User: The target is bacterial phosphoglycerate kinase.

Target sequence: MNLFNLDDLKNDYKNVNINVFLRCDLNITENDYSRIDLSIPTILELLELDSVKKLIICTHLGRPKNSFDPELSTKNKIKPYLEEKLRRPIIHLNLNDNNDVEKLIKNVDKSIYLTENIRFSNGETSNGFGLISKIKSFSDVYVNDAFGASHRKHASVYGISNEIKSYAGRLLEKEAEVIDSLGSSKSNTTLILGGAKIKDKVGILMNLVDKVQRILIGGGMVSSFLTKDFPETFSKKIYEDNRDKFFIPIDLVTANELTPESKTEKIDSELFNKDSFIVDIGPKTINEYSRIVNQSEIVIWNGSMGIFEWQSGYLGTKELIKSIMNSKCKTYAGGGSTIESINSFGTKDSFEHISSGGGAFLELLESGSLVGIDNLIKNE

Starting minibinder sequence: MKSSRRRRILENAREIIEYGRIDLDDFLDDYPDEEVDEFFANFPDLDYEEQAILFFAYKQLGYDKEDF

Here is the predicted structure of the unmutated complex.
Amino acid sequence: MNLFNLDDLKNDYKNVNINVFLRCDLNITENDYSRIDLSIPTILELLELDSVKKLIICTHLGRPKNSFDPELSTKNKIKPYLEEKLRRPIIHLNLNDNNDVEKLIKNVDKSIYLTENIRFSNGETSNGFGLISKIKSFSDVYVNDAFGASHRKHASVYGISNEIKSYAGRLLEKEAEVIDSLGSSKSNTTLILGGAKIKDKVGILMNLVDKVQRILIGGGMVSSFLTKDFPETFSKKIYEDNRDKFFIPIDLVTANELTPESKTEKIDSELFNKDSFIVDIGPKTINEYSRIVNQSEIVIWNGSMGIFEWQSGYLGTKELIKSIMNSKCKTYAGGGSTIESINSFGTKDSFEHISSGGGAFLELLESGSLVGIDNLIKNE
Amino acid sequence: MKSSRRRRILENAREIIEYGRIDLDDFLDDYPDEEVDEFFANFPDLDYEEQAILFFAYKQLGYDKEDF
């Protein structure tokens, strides 16, 4: 995927002073600041450009119900953390306060701003023209580095990219590289899909079944394959016409109840009862899947093989992570549960890329692009 | 109407969410707003956090709506 990036921005504005509106995904979970750390390279690169006079950093936090929620304000944890990392003062900017916007426009000094949570602003989630016009009034160029939000038609993610010249940040550029790995008919690509419900994976299977050589199924959605209980959207072309690509567990760990204390049973998959819950893939399946991973050139992984948080459900996920760590394959992983399992059982260094945005990653694989990326693609 | 099954499901899902340090709002952002809103509308007696936890159980843990 060929994107307008920061190198292009640098070349386009060598001798011109500009204000940059930078959309990041700076969400924090408890004491985990890793999403902010992923945005630091883009921020630092922009700050080193003489042409960049005002850098306006924008993010969302959570899903606020009201126009203000102190727990979701960017003032509390994000602003001090960024100030420490950048060793620069940051001016907090409330886009709902016309005095703040007026002060921004009148400010002649080289400055860094951090907006209040953009989801406090009317029009963000509805892609509202009013908010887009406001951002446009103080911005010369747009940089999108918010991969995790880039599947959403929001004003600060999508709408502004229709109005002003737009570029990909370094994180967004890196995340989009997975598409470049898909499409070589000579690559030995394995797709690992976990998760509870097959209906959530139909789109990715529809797009990828012709692009990958092997598909390893895990998680609760294995039940759909064993009982042939598929949604209407699950076409025969996906599975029946490509049956030779699909690997369905030959054994399972099951329980009568989804609790950490439930008694589990290892069963051959032919004995699976639809009233039971799948907690993990079985040891025979683990051995087969590990062998396939070791033979793969590229692995794309979304979703865990079991309930890895439980003593009874972690082995399939742990063993596949170990196989990736011990192999030469290039692995792209995404989704919150997949990331957490890697943190628990492995090391991020063994993966070519670990996506910061689970739903955005899936949608990128499903459709080959995102609405937040579409206006950044170099045409023709 | 609440049931002992729904309460047990909420407790189990909450433990998994806390262990995994899952940000529920970030999780909900992975799905279309229409899907989330339709699900939440079926449980008007639950608060937002409980609705989000139940949605997690439905999408990630393999429970069906009938399991409540």

All structures and binding effects here are computed predictions, with no experimental measurements behind them.

What does L28E do? The binder's L28, in helix 2, rests against the target's R63.

Reply: The mutant is inferior by the score, so the starting design remains the parent, the best design so far. No reliable bound arrangement emerges. An acid might seem a match for arginine, but leucine's nonpolar surface probably suits the arginine's hydrocarbon stem better.

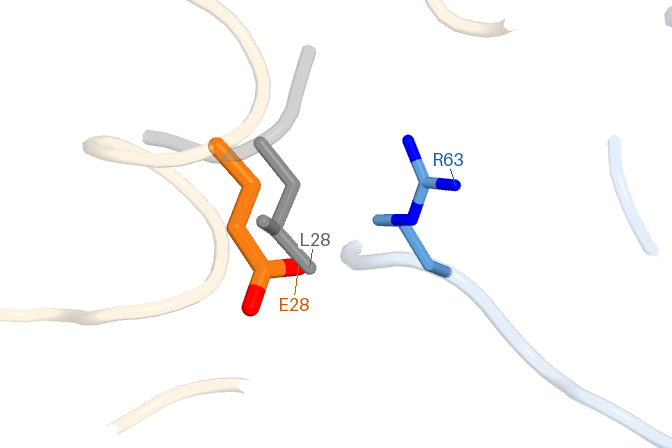
L28E beside the target's R63, with the old side chain gray, the new one orange and target residues blue. Each close-up shows one of several predicted models, with close polar atoms joined by dashes; a bond that most other predictions lack is treated as absent in the text.

User: What about N12I in helix 1, where the asparagine lies against the target's T259?

Reply: This edit is predicted to strengthen binding, and the mutant becomes the parent. I12 touches both T259 and P260, while the binder's R8 gains a salt bridge to the target's E261. A branched nonpolar side chain likely fits the threonine methyl and proline ring better than an amide does.

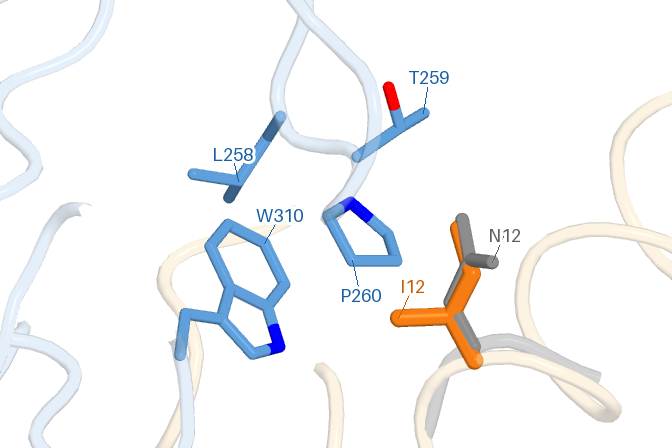
N12I with the target's L258, T259, P260 and W310.

User: And D29E? This helix 2 aspartate forms salt bridges with the target's R63, R119 and R152, and its backbone hydrogen-bonds to H151 and R152.

Reply: The modelled interface deteriorates sharply, and D29 stays. The mutant has no dependable placement on the target. Since the charge is unchanged, length is the likely problem: an extra methylene could push the carboxylate out of register with the three arginines.

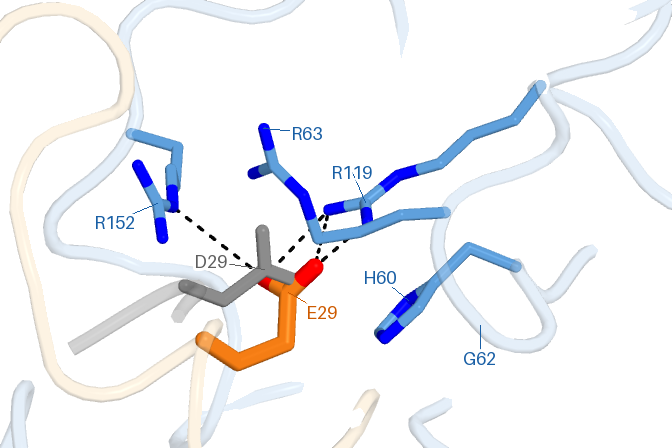
D29E among the target's H60, G62, R63, R119 and R152.

User: How does L28M fare, again replacing the leucine against the target's R63?

Reply: Predicted binding weakens, so leucine is kept. Methionine only grazes R63 and R152, and the binder's Y48 loses its hydrogen bond to R63. Together with L28E, this suggests that the position needs leucine's compact, branched shape as well as its nonpolar character.

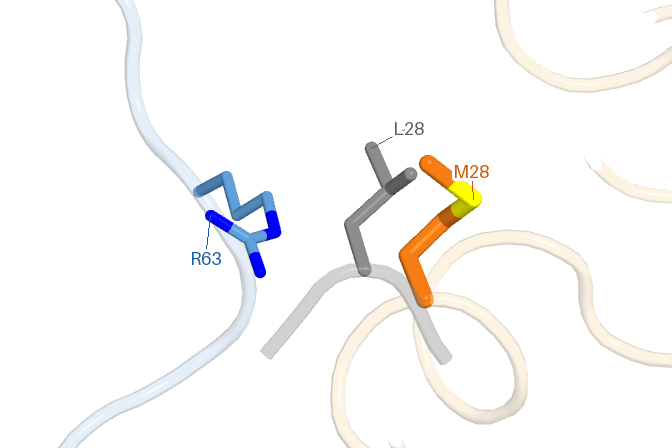
L28M next to the target's R63.

User: What happens with Q60H in helix 4? The glutamine just brushes the target's A196.

Reply: The mutant is far superior by the score and takes over as parent. Histidine hydrogen-bonds to the target's E309 and sits against E309 and S337. Elsewhere, the binder's K59 settles against the target's D200, while I16 loses contact with the target's W310, and Y19 with E309. The rigid ring probably holds a hydrogen-bond donor where the glutamate can use it.

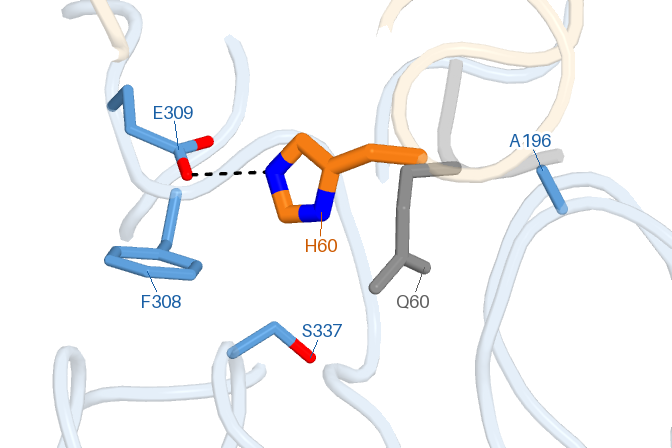
Q60H with the target's A196, F308, E309 and S337.

User: And D25T in helix 2? The aspartate lies against the target's G62 and R63 and hydrogen-bonds to the R63 backbone.

Reply: The modelled interface deteriorates, and the edit is dropped. Threonine keeps both packing contacts but lacks the hydrogen bond. It also removes a negative charge beside an arginine-rich patch, which may account for the decline.

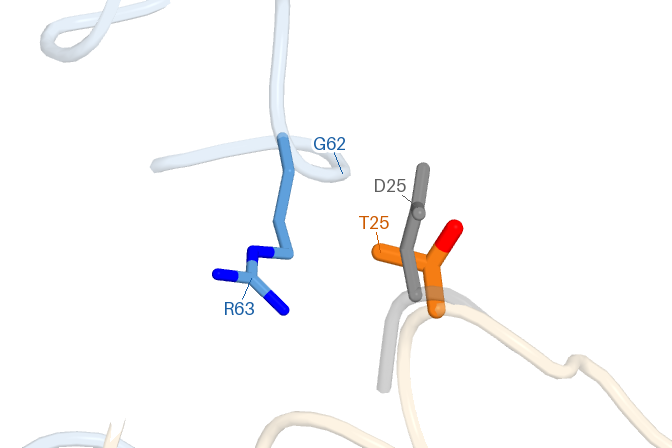
D25T beside the target's G62 and R63.

User: Suppose I16A, Y19K and D30E come together. In helix 1, I16 touches the target's E309 and Y19 has no stable contact. In helix 2, D30 lies against the target's G358 and G359, hydrogen-bonding to the G359 backbone.

Reply: The combination is predicted to strengthen binding, and all three edits enter the parent. A16 still touches E309, and K19 skims it. E30 stays against both glycines but now hydrogen-bonds to the backbone of the target's G336. The binder's I22 gains contact with the target's S337, while D29 no longer packs against R63. Glutamate's longer reach or lysine's charge near E309 could help, but no edit can be credited separately.

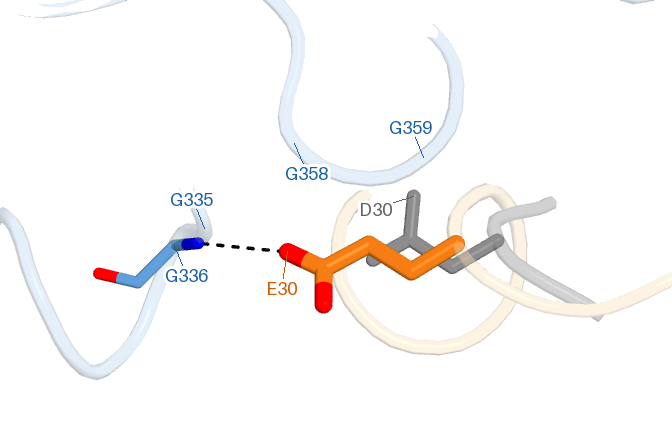
D30E with the target's G335, G336, G358 and G359.

User: What about I22Y, D25E and Y31V? The loop residue I22 touches the target's S337, D25 lies against G62 and R63, and Y31, also in a loop, hydrogen-bonds through its backbone to the target's R152.

Reply: The mutant is about level by the score, so the parent stands. Y22 spreads over the target's F308, E309, S337 and E340 and hydrogen-bonds to E309. E25 keeps the packing and bonds to the R63 backbone, and V31 retains the backbone bond to R152. The binder's K59 stops packing against D200. The added contacts bring no net gain, possibly because effects offset each other.

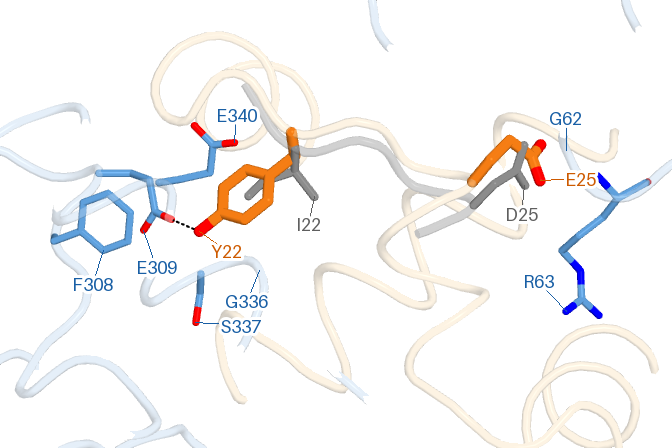
I22Y and D25E with the target's G62, R63, F308, E309, S337 and E340.

User: What does H60M do? The binder's histidine rests on the target's E309 and hydrogen-bonds to it.

Reply: It is predicted to weaken binding, so histidine remains. Methionine makes only glancing contact with the target's A196 and S337. The binder's I22 leaves S337, though D29 regains its packing on R63. Neither methionine nor the original glutamine engages E309, which supports that interaction as the source of histidine's advantage.

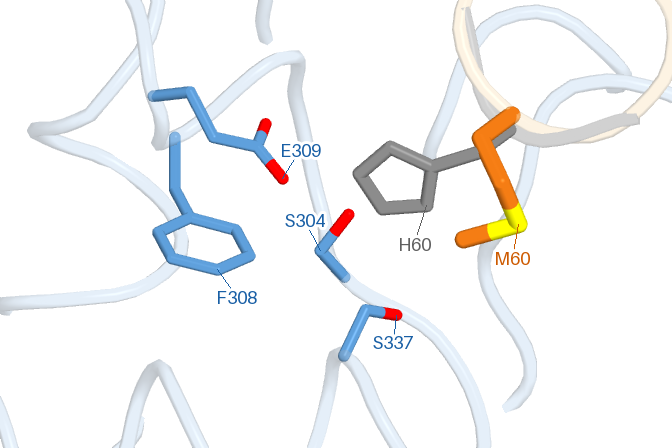
H60M with the target's S304, F308, E309 and S337.

User: And R14K, R21K and D64E together? R14 in helix 1 has no lasting contact. In the loops, R21 grazes the target's E340 and D64 forms a salt bridge with its K197.

Reply: Predicted binding is essentially unchanged, and none is adopted. K14 stays clear of the target, K21 still grazes E340, and E64 keeps the salt bridge. Each edit preserves charge, and these sites appear less particular about geometry than position 29.

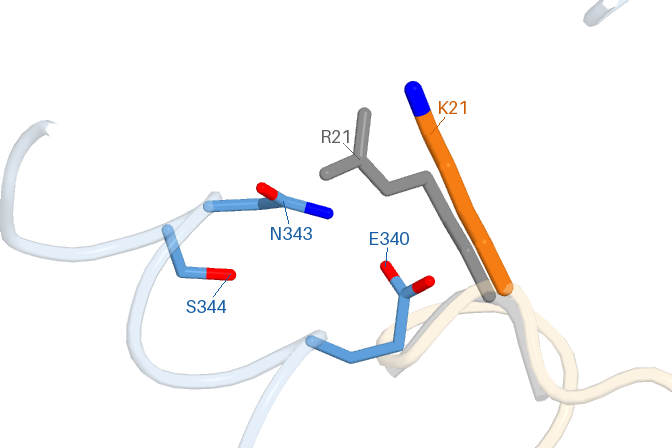
R21K near the target's E340, N343 and S344.

User: How about Y48A in helix 4? The tyrosine hydrogen-bonds to the target's R63 and leans on K65.

Reply: The modelled interface holds about steady, and the parent keeps Y48. Alanine hardly reaches K65, and the bond to R63 is gone. The binder's I22 also loses contact with S337, and D29 its salt bridge to R119. The contacts do not explain why this costs so little, but the tyrosine seems dispensable.

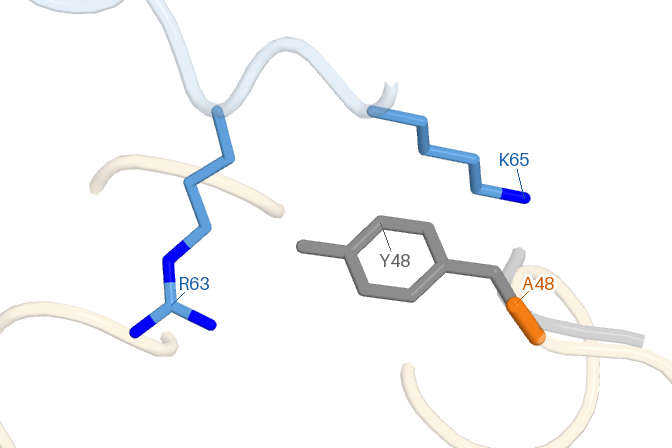
Y48A beside the target's R63 and K65.

User: What if A16E, H60M and Y63F are combined? A16 touches the target's E309, and H60 hydrogen-bonds to it. The binder's loop residue Y63 rests on the target's L258, hydrogen-bonds to that residue's backbone, and uses its own backbone to bond with K197.

Reply: By the score this mutant is far inferior, and it is set aside. E16 packs against and hydrogen-bonds to the target's W310 but brings a negative charge close to E309. M60 again loses the E309 bond, and F63 lacks the hydroxyl that bonds to L258. The binder's E30 also loses its bond to G336. The drop exceeds that of H60M alone, so charge repulsion, the missing hydroxyl or both probably add to it.

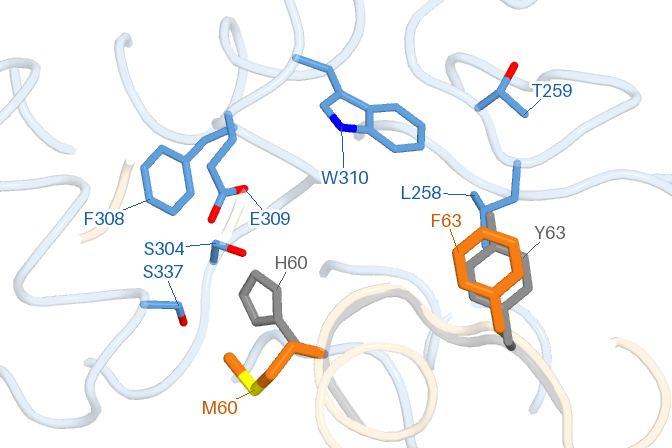
Y63F and H60M with the target's L258, T259, S304, F308, E309, W310 and S337.

User: And R21E, at the loop arginine that brushes the target's E340?

Reply: The score shows no real difference, so R21 stays. E21 puts a like charge near E340, but this marginal contact is probably exposed enough for water to screen the repulsion.

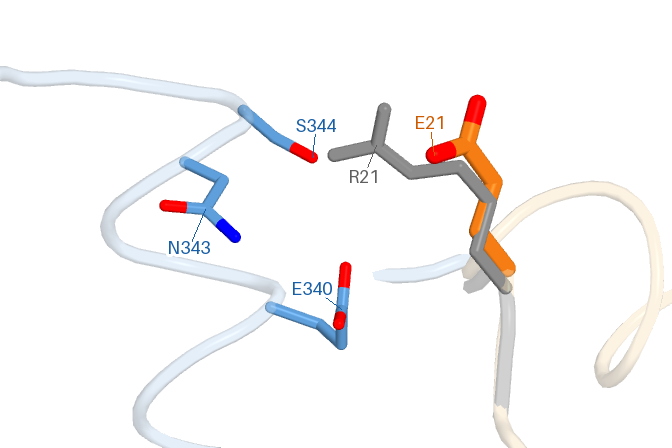
R21E near the target's E340, N343 and S344.

User: What about D37N, Y48H and Y63F? D37 in helix 3 forms a salt bridge with the target's R63, Y48 contacts R63 and K65, and Y63 contacts L258 and K197.

Reply: These edits are predicted to weaken binding and are not carried forward. N37 has no steady contact, H48 only grazes K65, and F63 again lacks the bond to L258. Helix 2 loses contacts with the target's N27, G62 and R63, although the binder's H60 and L61 gain packing on the target's F308 and I307. Since Y48A is tolerated, the lost acid and the Y63 hydroxyl are likelier causes, but neither is isolated.

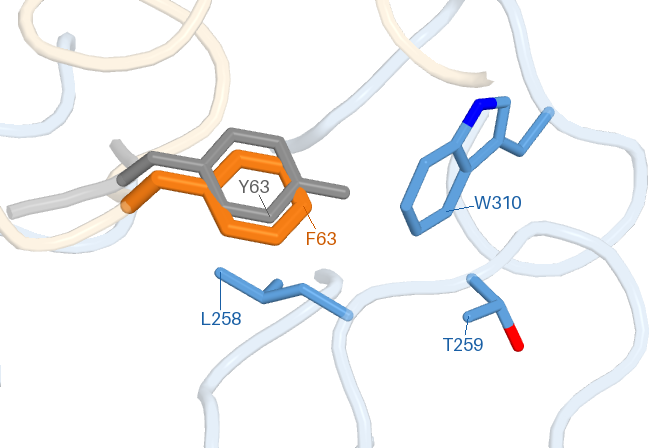
Y63F with the target's L258, T259 and W310.

User: Which design is best overall?

Reply: The one carrying N12I, I16A, Y19K, D30E and Q60H. It is far superior to the start by the score, and its interface is predicted with confidence.

Its sequence: MKSSRRRRILEIAREAIEKGRIDLDDFLDEYPDEEVDEFFANFPDLDYEEQAILFFAYKHLGYDKEDF

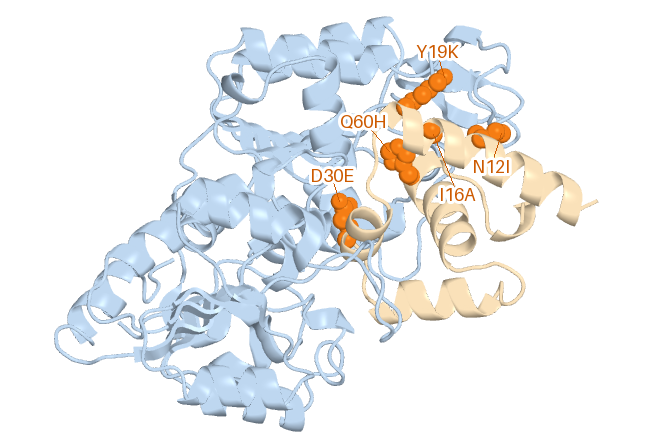
The whole final complex, with the target pale blue, the binder pale orange and side chains that differ from the start as orange spheres.

User: What does this target want from a binder?

Reply: The predictions favor acids facing the target's R63, R119 and R152, above all the short aspartate at binder position 29. They also favor an acid at 25 and leucine at 28, with D33 and D37 adding salt bridges. Elsewhere they favor histidine at 60 to bond with the target's E309, and a branched nonpolar residue at 12 against T259 and P260.

Support for A16, K19, E30, D37 and Y63 is less direct, because it comes from combined edits. Binder positions 21 and 48 look permissive, and 14 and 64 appear to accept swaps that preserve charge.

The changes to avoid are lengthening D29, putting glutamate or methionine at 28, threonine at 25 or methionine at 60, and, more tentatively, placing an acid at 16 beside the target's E309.